Substitutions in a minibinder against an IraD/Gp25-like protein

The target was an IraD/Gp25-like domain-containing protein from Lachnospiraceae, and the sequence used may be a single domain of it. The site was one face of a helical stretch together with a neighbouring strand.

Target sequence: MAVVFVGFDYMNEEIVAEIKRNVTALLETPEGSCPGDRAYGISFDFVDMPINVAKNLAALSVIDKLEVYEPRVELKEITTETDLESGHLKNIYLIGPNKDYEETEADEE

The starting binder, 64 residues long: SNYPYNFFDFSDPSEEAIREYLSEDELMIEILRKGKKTKAQRKFLRWYLENRKENRKKLKELLQ

A model of the two together, with the target as the first chain:
Amino acid sequence: MAVVFVGFDYMNEEIVAEIKRNVTALLETPEGSCPGDRAYGISFDFVDMPINVAKNLAALSVIDKLEVYEPRVELKEITTETDLESGHLKNIYLIGPNKDYEETEADEE
Amino acid sequence: SNYPYNFFDFSDPSEEAIREYLSEDELMIEILRKGKKTKAQRKFLRWYLENRKENRKKLKELLQ
Repeated sequence: MAVVFVGFDYMNEEIVAEIKRNVTALLETPEGSCPGDRAYGISFDFVDMPINVAKNLAALSVIDKLEVYEPRVELKEITTETDLESGHLKNIYLIGPNKDYEETEADEE
Repeated sequence: SNYPYNFFDFSDPSEEAIREYLSEDELMIEILRKGKKTKAQRKFLRWYLENRKENRKKLKELLQ
């Protein structure tokens, strides 16, 4: 799996680095593998479904988990590439800022 | 509208590709309508339905 971050140029670099670490950790962790929080991470139960169905369910899982674990971002797009060396498909997640979060968080902090 | 996650590739509009898209679309709708939904899942469903309208409109134009 690969993650691409877009649209963060306006944000503080240390904050962007924190966001990237949090998203990468979340998306690389299998759901249920974290003893302290079994909901943390991403489920892959749908990998045997037709490719566009699997891609949409992966998107849904990512959207659901980002809203809980790193709400400062949102998923913009998933694309699928063939890894020429392995011959396997890999998903590329395009992650950008969540405009709704910045408005809400400013009021609370 | 924003990004479709079940996107038809209109550069290859063969009958087989169209039928595969429609079959996957029907399966997606069946899955998305089941059960209770979180806020994120409702937001995703709205985006999926919007993309679906655009794709089906383009398919109708290709078939006419």

All structures and effects on binding described here were computed, and none was measured.

The target's helix presented nonpolar Val53, Leu57, Leu60 and Ile63, with Asn52 and Asn56 toward one end and acidic Asp64 and Glu67 at the other. Its strand ran from Glu74 to Ile78. The binder laid two helices against the helical face and reached the strand with its N-terminal loop. Each round made substitutions in the template, meaning the best binder so far, and was compared with it.

Round 1 changed Leu27 to Phe in the first helix and Thr38 to Ser in the loop between the helices. The variant ranked worse. Leu27 had rested against target Pro50 and Val53, and Thr38 had hydrogen-bonded to target Asp64. The variant could not be placed reliably on the target, so its contacts were unknown. A rigid ring may have fitted poorly in leucine's place, or serine may have held the loop less firmly than threonine. The template was unchanged.

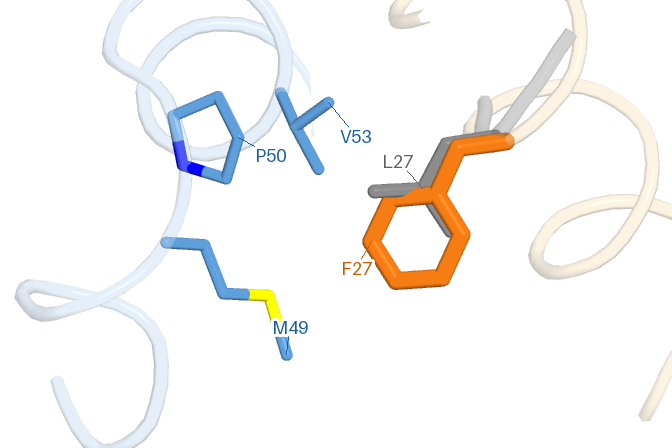
Leu27 to Phe beside target Met49, Pro50 and Val53, with the old side chain gray, the new one orange and target residues blue. Only one of the repeated predictions is pictured each time, with dashes for its possible hydrogen bonds; the text follows the consensus of the predictions, so the two can differ.

Round 2 combined Tyr5 to Gln in the N-terminal loop with Phe44 to Leu in the second helix, and scored below the template. Tyr5 had lain against target Asn56 and Ile78, with a backbone hydrogen bond to Asn56, while Phe44 had covered target Asn56, Leu60 and Ile63. No dependable binding mode emerged. Two aromatic rings had left the interface at once, and their effects could not be separated. Neither substitution was kept.

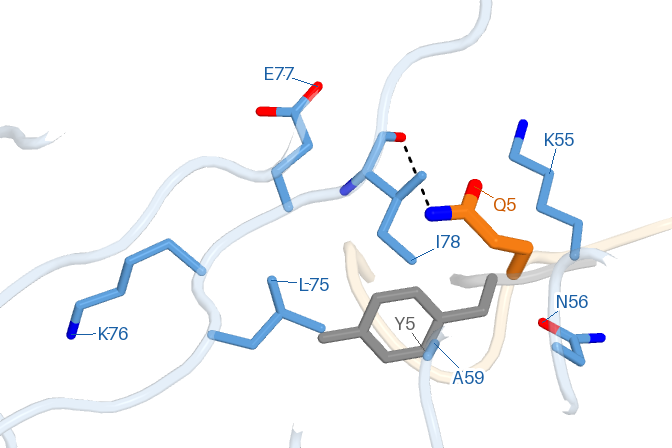
Tyr5 to Gln near target Asn56, Ala59 and the strand from Leu75 to Ile78.

In round 3, Ala40 to Ile and Tyr48 to Asn, both in the second helix, ranked far worse. Ala40 had sat against target Ile63 and Asp64, its backbone hydrogen-bonded to target Glu67, and Tyr48 had leaned on target Asn56. The variant's position was uncertain. Isoleucine may have crowded a close approach, and asparagine may have been too short to replace the ring. The pair was dropped.

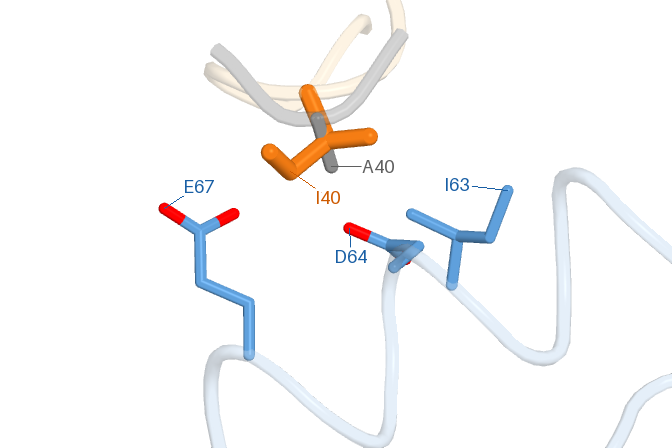
Ala40 to Ile facing target Ile63, Asp64 and Glu67.

Round 4 took Tyr3 to Glu in the N-terminal loop and Met28 to Ile in the first helix. It scored far below the template. Tyr3 had touched target Lys76, and Met28 had spanned target Val53, Asn56 and Leu57. Glutamate might seem a good partner for lysine, but no trustworthy complex formed in the model. Isoleucine branches close to the backbone and may have lacked methionine's flexible reach. The template stood.

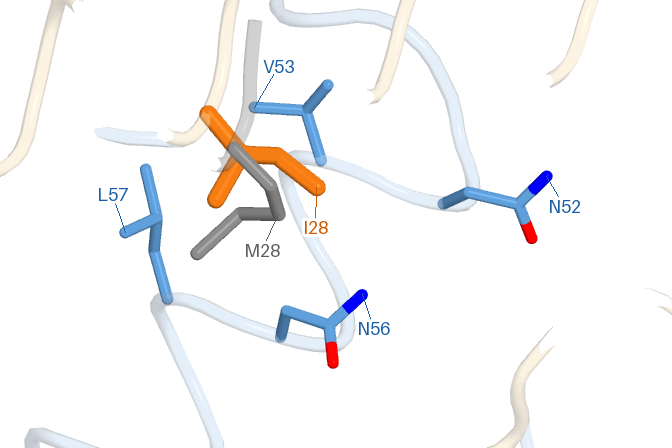
Met28 to Ile among target Asn52, Val53, Asn56 and Leu57.

Round 5, with Tyr3 to Gln and the first-helix substitution Leu32 to Val, ranked worse. Tyr3 again gave up the ring that had met target Lys76, and Leu32, which had only grazed target Leu60, became shorter. Both changes removed nonpolar surface, a possible cause, although the variant's placement was too doubtful to show it. The starting binder remained the template.

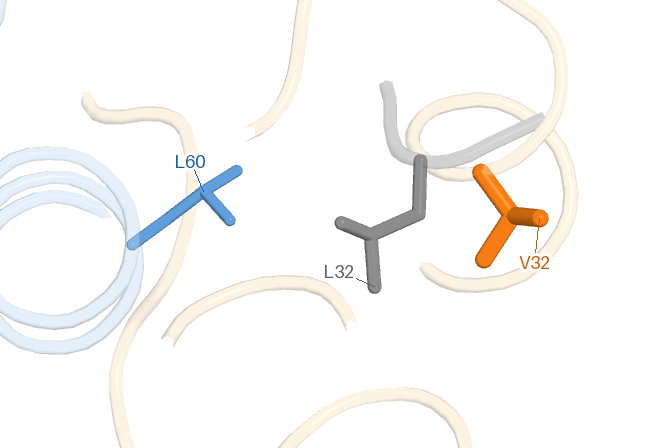
Leu32 to Val near target Leu60, with the variant laid onto the earlier design's pose.

Round 6 changed Phe10 to Tyr in the N-terminal loop and Gln41 to Arg in the second helix. The result ranked far better. Position 10 had no lasting target contact with either ring. Gln41 had rested on target Leu60, and Arg41 kept that contact while adding a salt bridge to target Asp64. Arginine suits such a boundary, since its hydrocarbon stem can cover a leucine while its charged tip reaches an acid. It was the likelier cause, though it was not tested alone. Binder Tyr5 and Phe7 also engaged target Asn52, and Leu32 settled onto target Leu60, while the first helix lost contacts with target Met49, Pro50 and Leu57. This variant became the template.

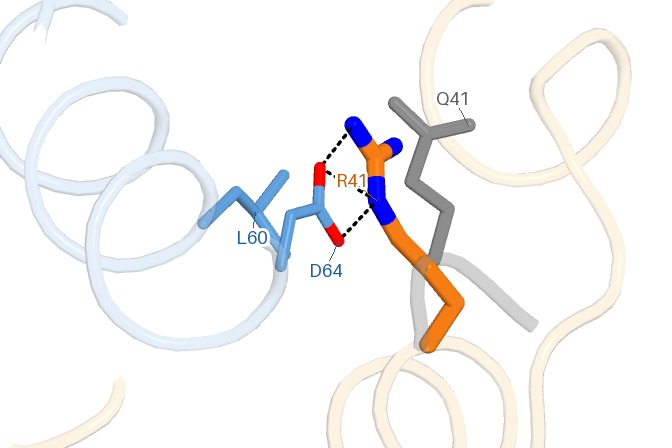
Gln41 to Arg beside target Leu60 and Asp64.

Round 7 made Asn6 to Leu and Phe7 to Tyr in the N-terminal loop, and ranked about level with the template. Asn6 had brushed target Asn52 and the backbone of Phe7 had hydrogen-bonded to it, but neither replacement held a steady contact. The salt bridges from binder Arg41 and Lys43 disappeared, while the first helix regained target Met49 and Pro50 and Thr38 regained target Asp64. Gains and losses may have cancelled, which also suggested that the Arg41 bridge was not indispensable. The template was retained.

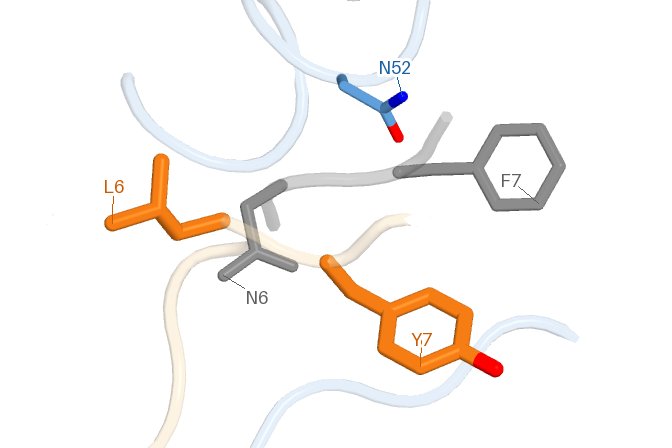
Asn6 to Leu and Phe7 to Tyr near target Asn52.

In round 8, Glu24 to Val in the first helix and Lys58 to Ile in the second scored above the template. Glu24 had touched target Pro50 and Val53 and hydrogen-bonded to target Asn52, whereas Val24 touched only Pro50. Position 58 stayed clear of the target, and binder Tyr3 picked up target Lys76. Removing a charge from beside nonpolar residues may have lowered the cost of shedding water, but the contacts alone did not explain the gain. Both substitutions were carried forward.

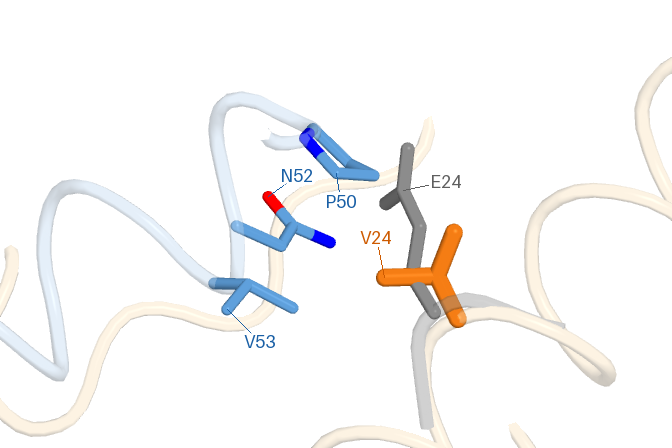
Glu24 to Val beside target Pro50, Asn52 and Val53.

Round 9 paired Tyr21 to Leu in the first helix with Arg41 to Trp, and ranked far worse. Position 21 lost its faint contact with target Asn52. Trp41 spread across target Phe46, Leu57 and Leu60, with a hydrogen bond to target Asp64 in place of the salt bridge. The binder shifted, and Tyr5 left target Asn52 and Lys55. The bulky ring may have gained its local contacts at the expense of the wider fit. The variant was set aside.

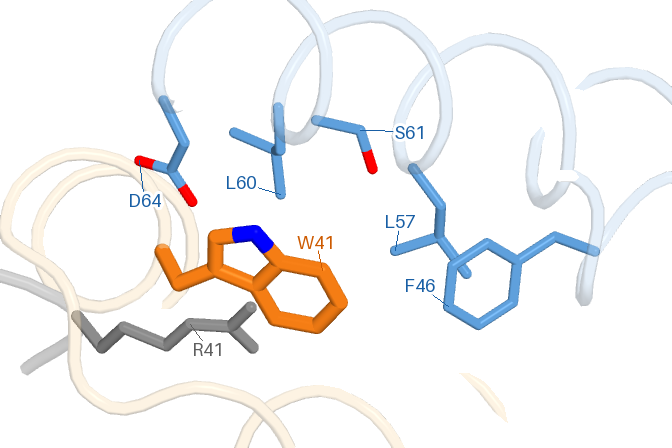
Arg41 to Trp among target Phe46, Leu57, Leu60, Ser61 and Asp64, with the old binder laid onto the new pose.

Round 10 tried Phe7 to Ser and Met28 to Gln, which scored far below the template. Ser7 lost the backbone hydrogen bond to target Asn52. Gln28 hydrogen-bonded to target Asn56 but gave up methionine's packing against that residue and target Val53. The binder moved, and Tyr3 came off the target strand from Leu75 to Glu77. A polar bond was probably poor compensation for the lost nonpolar surface. The template did not change.

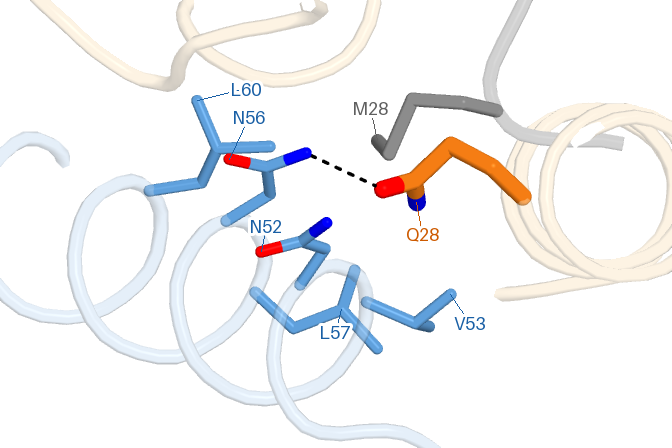
Met28 to Gln near target Asn52, Val53, Asn56, Leu57 and Leu60.

Round 11 brought Pro4 to Asp in the N-terminal loop together with Phe44 to Leu. This design ranked better. Pro4 had skimmed target Asn56, while Asp4 lay loosely by target Leu75 and Lys76. Leu44 kept target Leu60 and Ile63 but let go of Asn56. As the pose changed, Tyr3 left the strand, Tyr5 moved onto target Ile63 and Leu75, and Asn6 paired backbone to backbone with target Lys76 and Ile78. Phe7 now lay on target Ala59, Leu75 and Ile78.

Proline restricts the backbone, so its removal may have let the loop align with the strand, and the smaller Leu44 may have made room. Leu44 had also been present in round 2, which pointed to Gln5 or the different background as the problem there. Both substitutions entered the template.

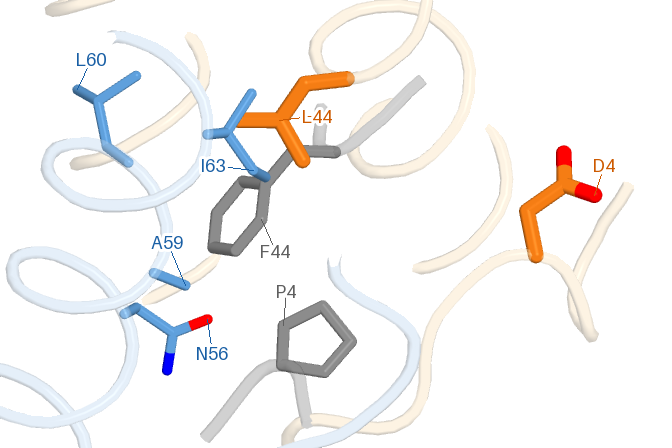
Phe44 to Leu and Pro4 to Asp, shown with target Asn56, Ala59, Leu60 and Ile63.

Round 12 changed Phe7 to Asn and Arg41 to Glu, and ranked far worse. Asn7 abandoned the nonpolar patch of target Ala59, Leu75 and Ile78 to hydrogen-bond with the backbone of target Asn52. Glu41 still touched target Leu60 but put a negative charge beside target Asp64. The pose shifted and binder Asn6 lost its pairing with target Lys76. Charge repulsion and the missing ring were both plausible causes, and neither change was adopted.

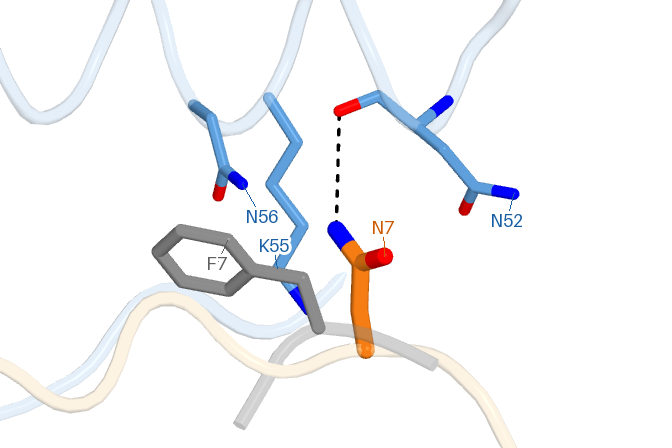
Phe7 to Asn near target Asn52, Lys55 and Asn56, with the old binder laid onto the new pose.

With Asn6 to Tyr and Leu27 to Met, round 13 scored far below the template. Met27 made firmer contact with target Val53 than leucine had. Tyr6, however, lost the backbone pairing and the contact with target Glu77, and merely approached target Glu81. In the altered pose, Tyr5 left target Ile63 and Leu75, and Phe7 left target Ala59. Although the pairing used backbone atoms, the side chain probably influenced whether the loop could adopt that shape. The template was kept.

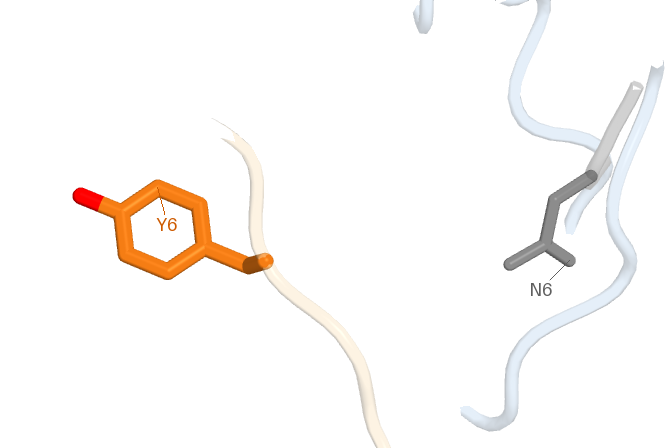
Asn6 to Tyr, with the old binder laid onto the new pose and no target residue close enough to draw.

Round 14, Tyr5 to Gly with Met28 to Tyr, ranked far worse. Tyr5 had covered target Ile63 and Leu75, and Met28 had fitted against target Asn56, Leu57 and Leu60. The model found no convincing placement for the variant. Glycine removed a side chain and probably loosened the loop, while a rigid tyrosine may not have fitted methionine's space. Both were discarded.

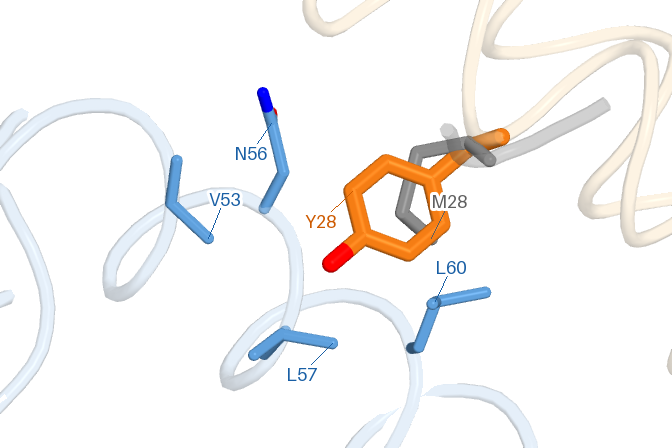
Met28 to Tyr facing target Val53, Asn56, Leu57 and Leu60.

Round 15 substituted Phe8 to Tyr in the N-terminal loop and Lys39 to Glu in the second helix. The variant scored far below the template. Phe8 had packed against target Asn52 and Asn56, and the backbone of Lys39 had hydrogen-bonded to target Glu67. Both positions lost these contacts, the binder shifted, and Asn6 separated from target Lys76. The added hydroxyl may have lacked room, or the new acid may have been repelled by the target's acidic helix end. The template stayed as it was.

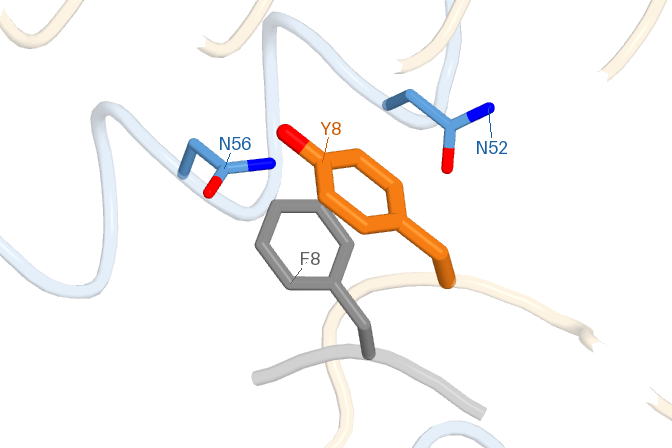
Phe8 to Tyr beside target Asn52 and Asn56.

In round 16, Thr38 to Lys and Tyr48 to Gln ranked far worse. Thr38 had hydrogen-bonded to target Glu67, and Tyr48 had both packed against and hydrogen-bonded to target Asn56. The variant had no reliable pose. Lysine offered a complementary charge but may not have reproduced threonine's short-range bond, and glutamine, like asparagine earlier, lacked the ring's broad surface. Neither was kept.

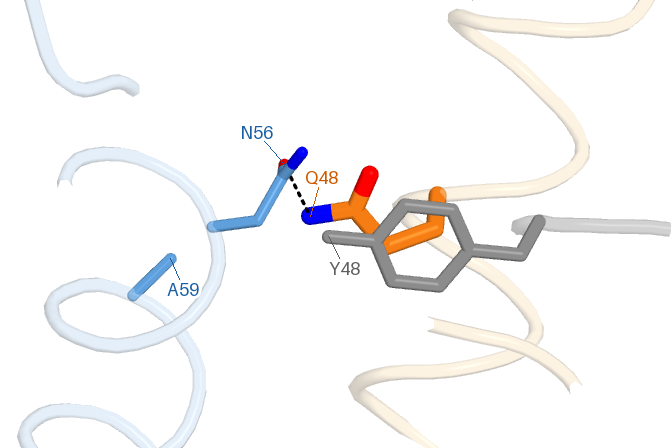
Tyr48 to Gln near target Asn56 and Ala59.

The best design was the round 11 template, carrying Pro4 to Asp, Phe10 to Tyr, Glu24 to Val, Gln41 to Arg, Phe44 to Leu and Lys58 to Ile. It ranked far better than the starting binder, and its interface was predicted with confidence.

Final sequence: SNYDYNFFDYSDPSEEAIREYLSVDELMIEILRKGKKTKARRKLLRWYLENRKENRKILKELLQ

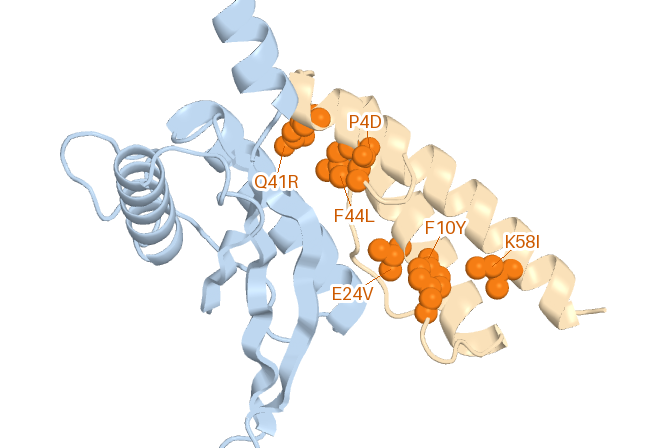
The whole final complex, with the target pale blue, the binder pale orange and the side chains that differ from the start as orange spheres.

The predictions favored a binder that covered the target's helical face and paired with its strand, although substitutions made in pairs leave each position's role an inference. At the strand, they favored aromatic Tyr5 and Phe7 over target Ala59, Ile63, Leu75 and Ile78, with Asn6 between them bonding through its backbone. Along the helix, they favored flexible Met28 and aliphatic Leu32 and Leu44 around target Leu60. Target Asn52 and Asn56 were covered by binder Phe8, Tyr21, Val24 and Tyr48, with hydrogen bonds from Glu20 and Tyr48. At the acidic end, the preferred arrangement had Thr38 and the backbones of Lys39 and small Ala40 meeting target Glu67, with Arg41 and Lys43 bridging to target Asp64 and Glu74.

The predictions disfavored variants with acids at binder positions 39 or 41, extra bulk at 40 or 41, or branched, polar or aromatic replacements for Met28. They also went against trading the rings at 5, 7 and 48 for small or polar side chains, and against changes that gained a local contact while pulling the loop out of its pairing with the target's strand.